# Designing a minibinder for a bacterial GNAT family protein

Target sequence: MPSPDETRGFIETALKDREAGHRFAFAVIDETSGTVLGTTSYNDILPEVKRLEIGHTWYAKRAQRTHINTTCKLLLLTHAFDTLGCNVVGWRTDNFNYASQRAIERLGVKKDGVIRGHKLRRDGTIRDTVMYSLRRGEWPEVCAHLNDFLSRRRQANFG

Starting binder sequence: MPPRQEYAKSSNGSLVPVLFVDANDDDDDDDDDNDDDDDYDYNISAEKTGDEWTVDMTIWPRAV

Folding the sequences together gives this model.
């Protein structure tokens, strides 16, 4: 079996392999309790333009409305921009999923637009999809914003 | 432990990507980007023995 460093290279290779790299899923785990908190993914991976999306995100109820989402985004974006060298990270969400829209917009990313009549929902209705993106040049400011956000929450908890 | 991205071993020896976080620190009122209509189902389990993690994750397309 390859070493841990060779395994990390496998992720980077899979993200560059157009056919193999469409989705790369992470488990989200509370290290202190060992509790599974959810999952999130890199998906829609386009190595030739160094683009990926963050999505297929699900957090258990106990992890929702905590710092967990922000922490996960910081980890995922740091890896995408600083290690993988991505030019763009994207998000997409249902036009009626207002919680997801607010969560994505709070990161400080840009709304690219809405794809009308984009796909079927599980209940058979047709959804519009809101599209967001963050460019590599914008990442340092977003990174600072996310770190500041997490720092202020820790201060508020001791106040 | 600081939050980090690592691999953990699965029960069959393969590697699973993991975001390790610390859920003990705070509450907030901020919304999450949960996917209300995801096309996939998940089964995830995790156990720490000593200093090692075993993480199993199965993902499959959701049945119609």
């Amino acid at each position: 079996m390859p070493s841990p460093d060779e395994t990390r290279g496998f992720i980077e290779t899979a993200l560059k392999d157009r056919e193999a790299g469409h989705r790369f899923a992470f488990a989200v785990i509370d290290e202190t309790s060992g509790t599974v908190l959810g999952t999130t993914s890199y998906n829609d991976i386009l190595p030739e333009v160094k683009r990926l999306e963050i999505g297929h995100t699900w957090y258990a109820k106990r992890a929702q409305r905590t710092h967990i989402n922000t922490t996960c985004k910081l980890l995922l974006l740091t890896h995408a921009f600083d290690t993988l060298g991505c030019n763009v990270v994207g998000w997409r969400t249902d036009n009626f999923n207002y919680a997801s829209q607010r969560a994505i917009e709070r990161l400080g990313v840009k709304k690219d637009g809405v794809i009308r009549g984009h796909k079927l929902r599980r209940d058979g209705t047709i959804r519009d999809t809101v599209m967001y993106s963050l460019r590599r040049g914008e990442w340092p400011e977003v990174c600072a914003h996310l770190n500041d956000f997490l720092s202020r929450r820790r201060q508020a908890n001791f106040g | 432990m600081p939050p980090r991205q690592e691999y953990a071993k699965s029960s069959n020896g393969s590697l699973v990507p993991v975001l390790f976080v610390d859920a003990n620190d705070d509450d907030d009122d901020d919304d999450d980007d949960n996917d209300d209509d995801d096309d996939y189902d998940y089964n995830i389990s995790a156990e720490k023995t000593g200093d090692e993690w075993t993480v199993d994750m199965t993902i499959w397309p959701r049945a119609v």

All structures and binding effects described here are computed rather than measured.

## Trial 1

Binder Leu15 to Tyr and Leu19 to His change a strand: Leu15 touches target Thr7, and Leu19 sits among target Phe26, Val28, Cys72, Leu75 and Leu76. Ile44 to Val shortens a side chain resting on target Val36. What is the impact on binding strength?

Prediction: It decreases sharply. No reliable pose emerges, so new contacts are unknown. Putting polar histidine in a hydrophobic pocket is a plausible cause.

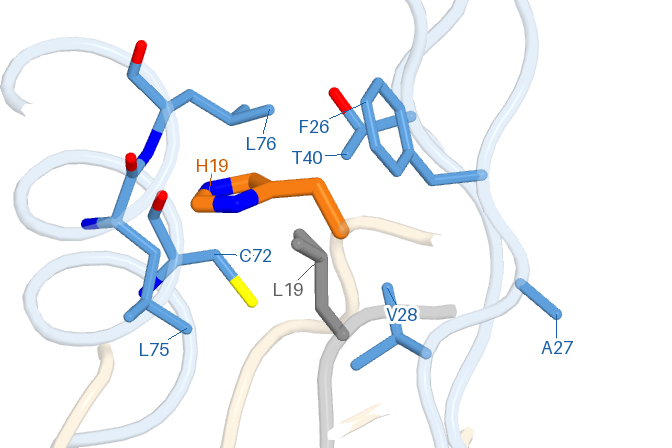
Leu19 to His, overlaid on the earlier pose near target Phe26 and Leu75, with the old side chain gray, the new one orange and target residues blue. Throughout, dashed lines are the polar contacts of just the one model drawn; some don't hold up in repeat predictions, and the text doesn't count them.

## Trial 2

The edits are Gln5 to Ser, Phe20 to Tyr and Asp25 to Leu. Gln5 touches target Phe26 and hydrogen-bonds to His79, Phe20 lies against target Ile29 and Glu31, and Asp25 grazes target His67. Do they help, hurt or stay neutral?

Prediction: They hurt. Tyr20 keeps the same partners, while Leu25 only brushes target Arg62. Ser5 loses target Phe26 and His79, suggesting that serine is too short here.

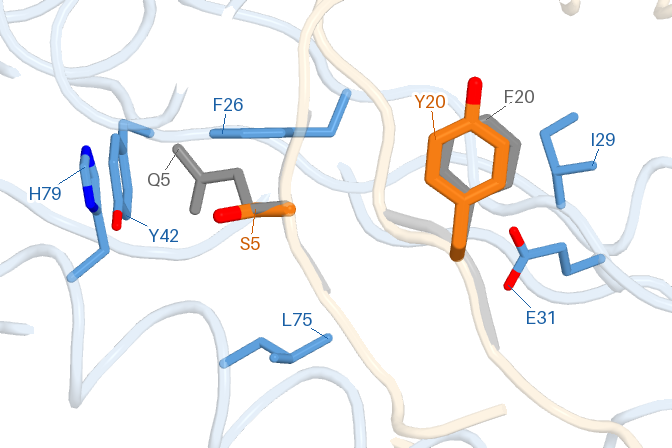
Phe20 to Tyr and Gln5 to Ser, with target Phe26, Ile29, Glu31 and His79.

## Trial 3

Pro3 to Val and Val21 to His alter residues resting on target Thr71 and, respectively, Leu75 and Ile68. Asp37 to Trp replaces a loop residue that touches target Arg121 and bonds to the Arg122 backbone. What is the consequence for binding?

Prediction: Greatly reduced binding. The complex cannot be modelled with confidence. Histidine may fit poorly in the small nonpolar site at 21, and tryptophan may crowd the loop.

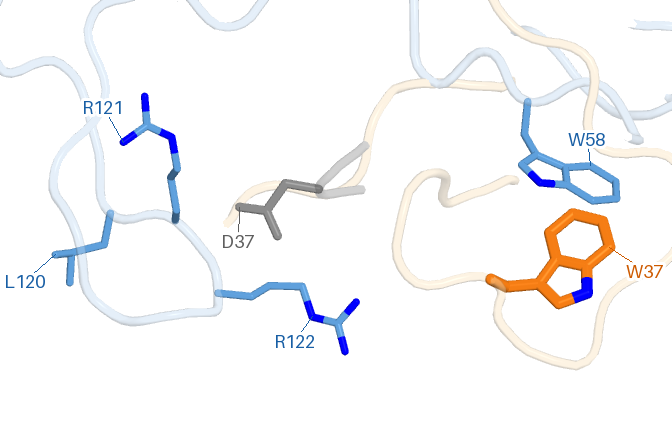
Asp37 to Trp, overlaid on the earlier pose near target Arg121 and Arg122.

## Trial 4

Ala23 to Leu, Asp26 to Asn and Asp32 to Asn all fall in the binder's long loop. Ala23 contacts target Asp30, Asp26 grazes target His67 and Arg153, and Asp32 meets target Tyr59, Gln64 and Arg65. Does this variant bind more tightly than the running best?

Prediction: No, about as tightly. Leu23 reaches target Leu37, Thr66 and Ile68, the Asn26 backbone bonds to target Asn157, and Asn32 keeps its partners. The added packing brings no clear benefit, and the starting design stays.

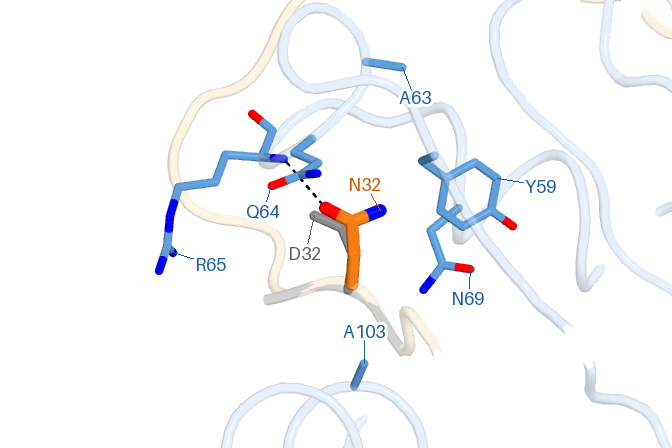
Asp32 to Asn, with target Tyr59, Gln64 and Arg65.

## Trial 5

Gln5 to Met changes the strand residue beside target Phe26 and His79. Ala23 to Leu again enlarges the residue at target Asp30, and Asp29 to Pro changes one whose backbone bonds to target Arg65. Does the variant lose or gain affinity?

Prediction: It gains affinity and becomes the running best. Met5 trades its hydrogen bond for packing on target Leu76, Leu23 reaches target Leu37, Arg62, Thr66 and Ile68, and Pro29 keeps the backbone bond. Since Leu23 also appears in the neutral trial 4, methionine's nonpolar reach or proline's stiffness may matter more.

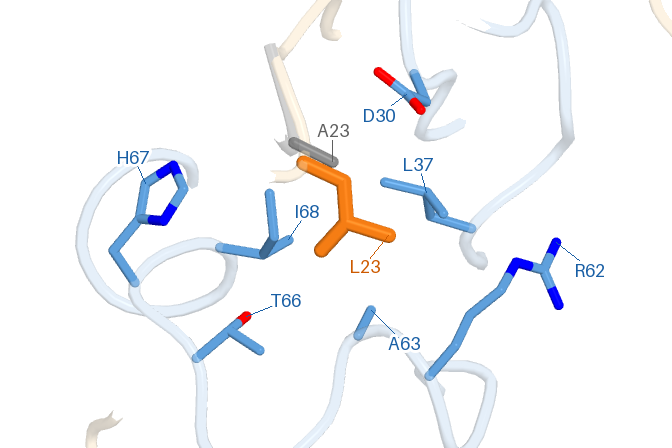
Ala23 to Leu, with target Asp30, Leu37, Arg62 and Ile68.

## Trial 6

Asp26 to Lys reverses a charge now paired with target Arg153. With it come Asp32 to Asn, beside target Ala99, and Asp38 to Glu and Arg62 to Lys, both at target Arg122. How is binding strength affected?

Prediction: It increases, and all these edits carry forward. Lys26 lies against target His67 and Arg154, Asn32 meets target Gln64, and Lys62 stays by target Arg122. Glu38 forms a salt bridge with target Arg23 and a hydrogen bond with His56. Its longer reach may help, though no edit is tested alone.

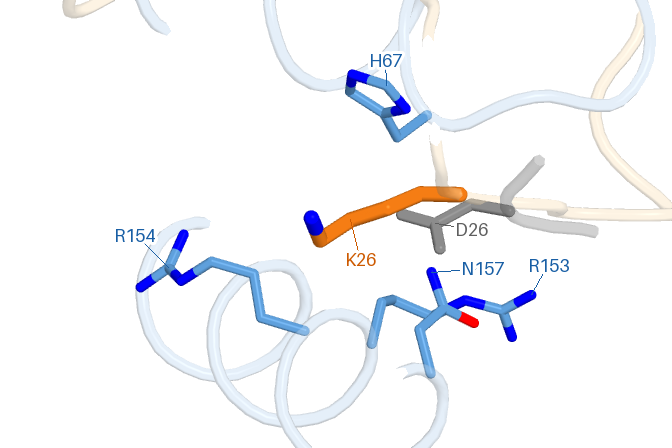
Asp26 to Lys, with target His67, Arg153 and Arg154.

## Trial 7

Met5 to Gln reverts the residue on target Phe26, Leu76 and His79. Asp35 to Glu lengthens one backbone-paired with target Thr57, and Met57 to Arg changes a strand residue covering target Ala25, Phe26 and Ala27. Helpful, harmful or neutral?

Prediction: Very harmful. Glu35 gains a salt bridge with target Lys73, but Gln5 loses target Leu76 and Arg57 retains only target Ala25. Placing a charge on this nonpolar patch probably costs more than the salt bridge returns.

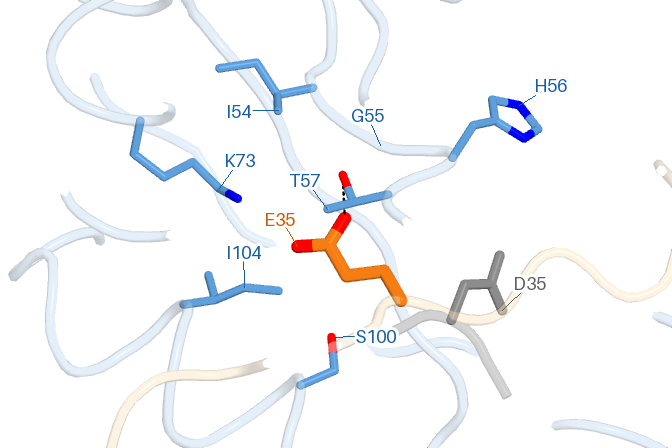
Asp35 to Glu, with target Thr57 and Lys73.

## Trial 8

Asp27 to Gly removes a loop side chain that only skims target Arg65, Thr66 and Asn157. Ala63 to Pro stiffens the binder's tail, where its backbone bonds to target Arg122. What follows for binding?

Prediction: Enhanced binding, making this the running best. Pro63 keeps the bond, and Gly27 lightly touches target His67, Phe149, Leu150 and Arg153. Nearby, binder Asp25 settles on target His67 and Pro29 on target Thr66. Glycine may let the loop turn more comfortably, though proline could also contribute.

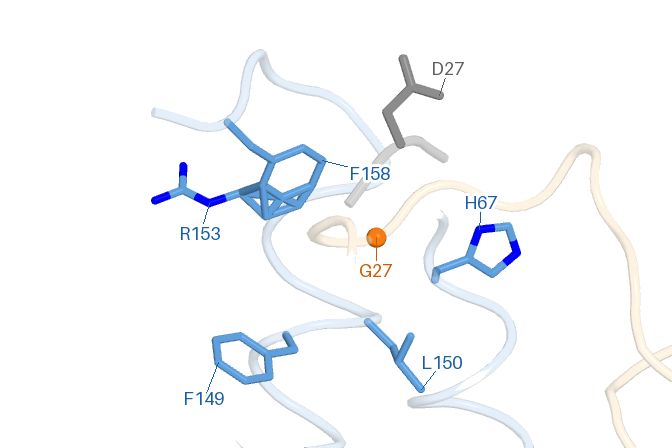
Asp27 to Gly, with the old binder overlaid on the new pose near target His67, Phe149 and Arg153.

## Trial 9

The edits are Lys26 to Asn, at target Arg154; Asp36 to Leu, at target Asn97 and near Asp94; Ala46 to Asn, on target Ile29; and Pro63 to Ala, at target Arg122. Is binding tighter than in the running best?

Prediction: No, much weaker. The pose shifts, Asn26 bonds through its backbone to target Asn157, and Leu36 and Ala63 make little or no contact. Asn46 leaves target Ile29, perhaps because a polar amide suits that hydrophobic surface poorly.

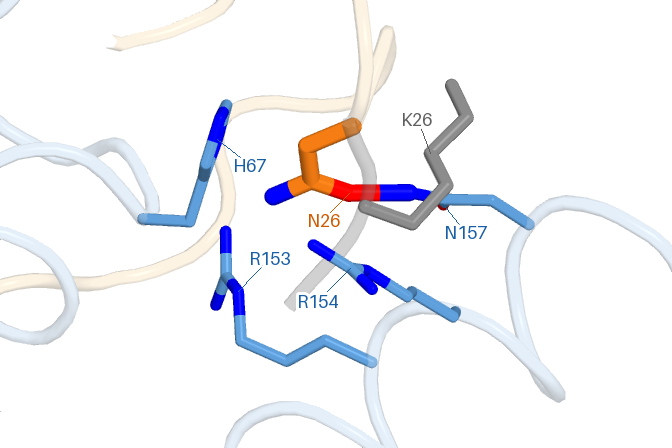
Lys26 to Asn, with target Arg154 and Asn157.

## Trial 10

Pro17 to Phe enlarges a strand residue on target Phe24 and Phe26. Asp33 to Phe replaces a loop residue that forms a salt bridge with target Lys73 and a hydrogen bond with Ser100. Is affinity lost or gained?

Prediction: It is lost. Phe17 adds packing on target Phe10 and Ile11, but Phe33 moves to target Gln64 and Arg65. The lost polar bonds likely outweigh the new hydrophobic contact.

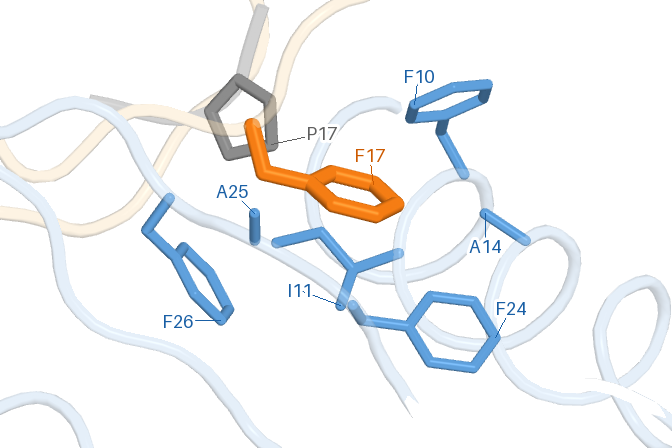
Pro17 to Phe, with target Phe10, Ile11, Phe24 and Phe26.

## Trial 11

Asp25 to Gly, Lys26 to Asp, Gly27 to Asp and Pro29 to Asp rework the loop. In order, the old residues touch target His67, Arg154, Phe149 (lightly) and Thr66. What happens to binding strength?

Prediction: It decreases. The Asp26 backbone bonds to target Arg153, but the other new residues make only glancing contact, and binder Asp30 loses hydrogen bonds to target Thr66 and Asn69. Loop shape seems to matter more than extra negative charge near the target's arginines.

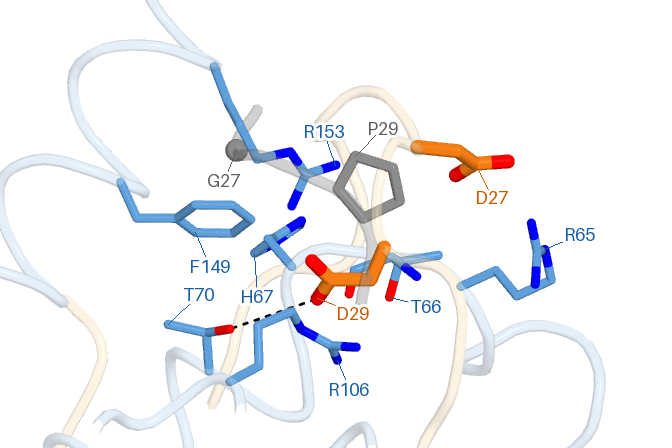
Pro29 to Asp and Gly27 to Asp, with target Arg65, Arg106 and Arg153.

## Trial 12

Leu19 to Ile changes the branching in the target's Phe26 pocket. Asp30 to Glu lengthens a residue bonded to target Thr66, Asn69, Thr70 and Arg106, and Lys48 to Glu reverses a charge paired with target Glu31. Does this help, hurt or do neither?

Prediction: It hurts badly. The pose shifts: Ile19 loses target Val28 and Leu75, binder Glu30 loses its bonds, and Glu48 ends up at target Trp58. Poorer pocket fit and repulsion from target Glu31 are both plausible causes.

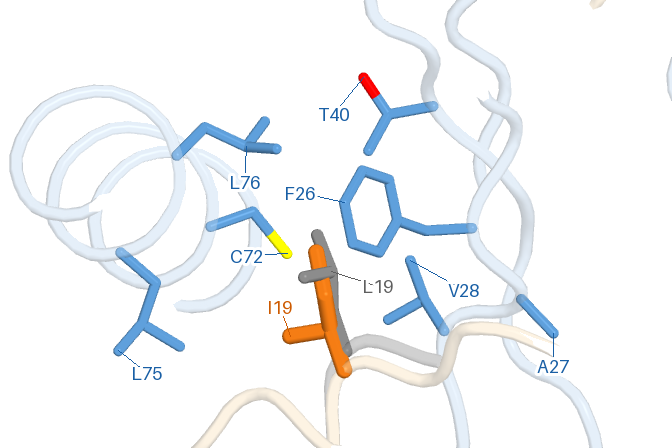
Leu19 to Ile, with target Phe26, Val28, Cys72, Leu75 and Leu76.

## Trial 13

Val18 to Ile and Ile44 to Ala alter strand residues touching target Ala27. Asp22 to His replaces a residue bonded to target Thr32 and His67, and Tyr42 to Phe changes one bonded to target Arg23. What is the binding consequence?

Prediction: Strongly reduced binding. Ile18 and Ala44 both leave target Ala27, and His22 switches to target Glu31. Phe42, lacking a hydroxyl, gives up target Arg23 and meets Gly38 and Trp58. These losses probably add up.

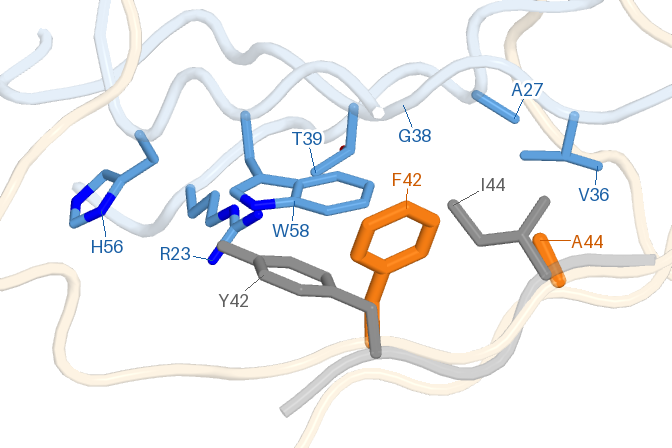
Tyr42 to Phe and Ile44 to Ala, with target Arg23, Ala27, Val36 and Trp58.

## Trial 14

The loop edits are Asp25 to Gly, at target His67; Pro29 to Asp, at target Thr66; Asn32 to Asp, at target Gln64 and Ser100; and Glu38 to Asp, at target His56. Does the variant bind more tightly?

Prediction: No, less tightly. Asp38 keeps its bond, but Gly25 nearly loses contact, and Asp29 and Asp32 bond to target Arg65. As in trial 11, which shares Gly25 and Asp29, binder Asp30 loses target Thr66 and Asn69, suggesting that the loop slips.

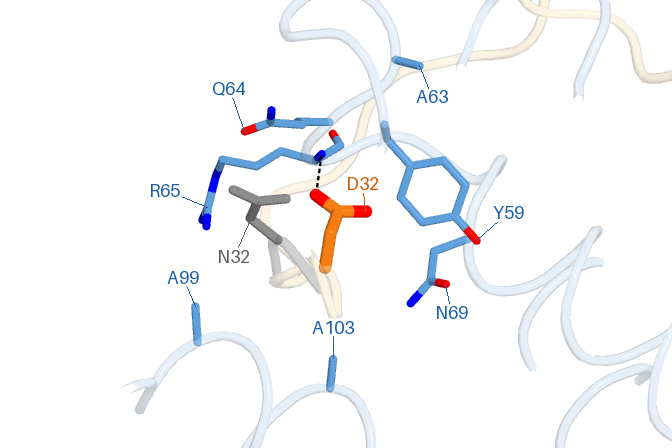
Asn32 to Asp, with target Tyr59, Gln64 and Arg65.

## Trial 15

Glu6 to Asp shortens a strand residue touching target Met1. Asp22 to Glu lengthens the one bonded to target Thr32 and His67, and Asp37 to Leu removes an acid at target Arg121 and Arg122. Does affinity fall or rise?

Prediction: It falls. Asp6 and Leu37 make no lasting contact, and Glu22 loses its hydrogen bonds. Position 22 may depend on aspartate's length, and position 37 on its polar end.

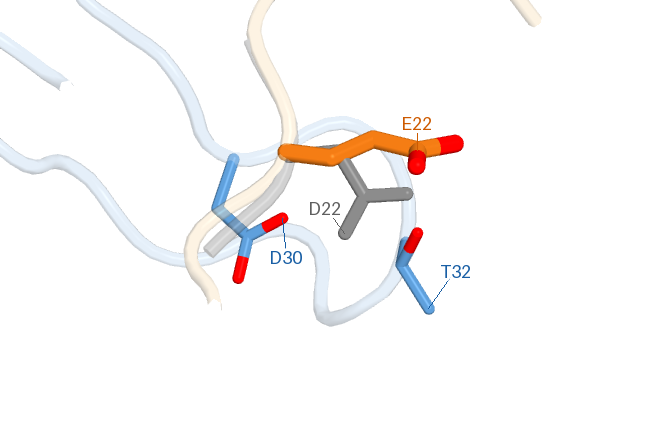
Asp22 to Glu, with target Asp30 and Thr32.

## Trial 16

Asp31 to Leu replaces a loop residue forming a salt bridge with target Arg102. Tyr42 to Met changes the strand residue on target Arg23 and Thr39, and Pro63 to Leu alters the tail at target Arg122. What is the impact on binding strength?

Prediction: It decreases. Leu31 lies against target Arg102, Ala103 and Arg106 but cannot pair with their charges. Met42 retains only target Thr39, while Leu63 keeps its backbone bond. The lost polar interactions are the likely cost.

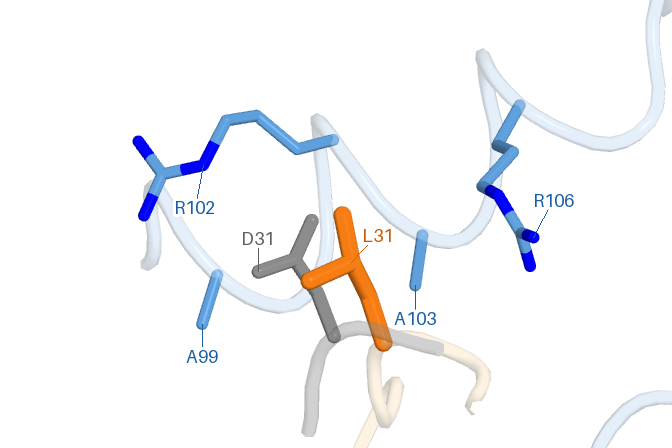
Asp31 to Leu, with target Arg102, Ala103 and Arg106.

## Trial 17

Phe20 to Lys changes a strand residue on target Ile29, Pro29 to Ala loosens the loop at target Thr66, and Asp31 to Leu again replaces the partner of target Arg102. Helpful, harmful or neutral?

Prediction: Very harmful. Lys20 still touches target Ile29, Ala29 moves to target Arg65, and Leu31 again lacks the salt bridge. The drop exceeds that in trial 16, so losing the aromatic ring or the proline may add to the cost, though the contacts do not explain its size.

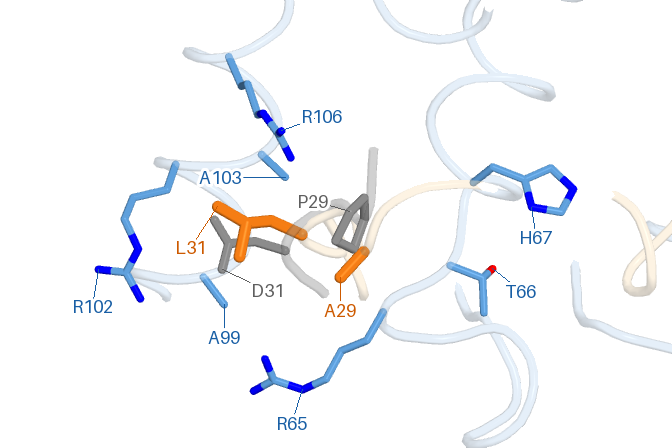
Asp31 to Leu and Pro29 to Ala, with target Arg65, Thr66 and Arg102.

## Trial 18

Leu23 to Ile changes the residue against target Leu37 and Ile68. Asp30 to Glu lengthens the acid at target Asn69, Thr70 and Arg106, and Asp33 to Asn neutralizes the partner of target Lys73. What follows for binding?

Prediction: Reduced binding. Ile23 keeps its packing, and binder Glu30 keeps those partners while its backbone bond moves from target Thr66 to Arg65. Asn33 loses the salt bridge, which, as in trial 10, suggests that this charge matters.

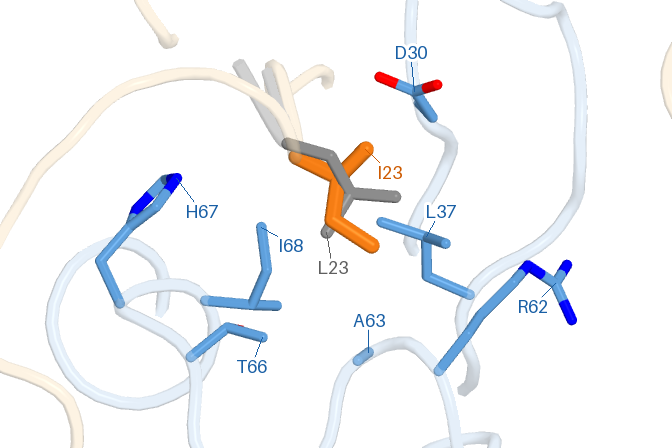
Leu23 to Ile, with target Asp30, Leu37, Arg62 and Ile68.

## The overall best

The best design comes from trial 8 and carries the edits of trials 5, 6 and 8. It is predicted to bind far better than the start, with a confidently modelled interface.

Final binder sequence: MPPRMEYAKSSNGSLVPVLFVDLNDKGDPDDNDNDDDEDYDYNISAEKTGDEWTVDMTIWPKPV

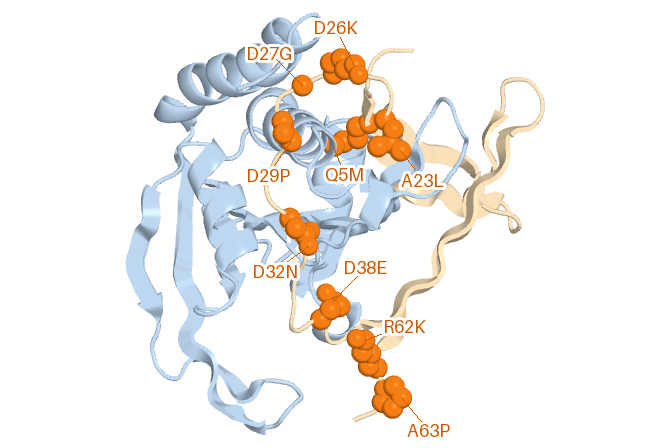
The final complex, with the target pale blue, the binder pale orange and side chains that differ from the start as orange spheres.

## What this target wants

Because edits always come in groups, preferences at single positions are inferences.

The predictions favor a binder strand, Pro17 to Val21, paired with target Ala27, Ile29 and Glu31 and surrounded by nonpolar side chains. Leu19 fills the pocket at target Phe26, Met5 reaches target Leu76, and Phe20, Val21, Ala46 and Met57 cover neighboring hydrophobic surface. Binder Tyr42 supplies a hydroxyl to target Arg23, and Lys48 a positive charge to target Glu31.

In the long loop, they favor well-placed aspartates: binder Asp30, Asp31 and Asp33 pair with target Arg106, Arg102 and Lys73, while Asp22 and Asp37 hydrogen-bond to target Thr32 and Arg122. Gly27 and Pro29 appear to set the loop's shape.

They disfavor polar or charged residues on the hydrophobic patches, changes in the length or charge of the anchoring aspartates, and extra acids at binder positions 26, 27 and 29.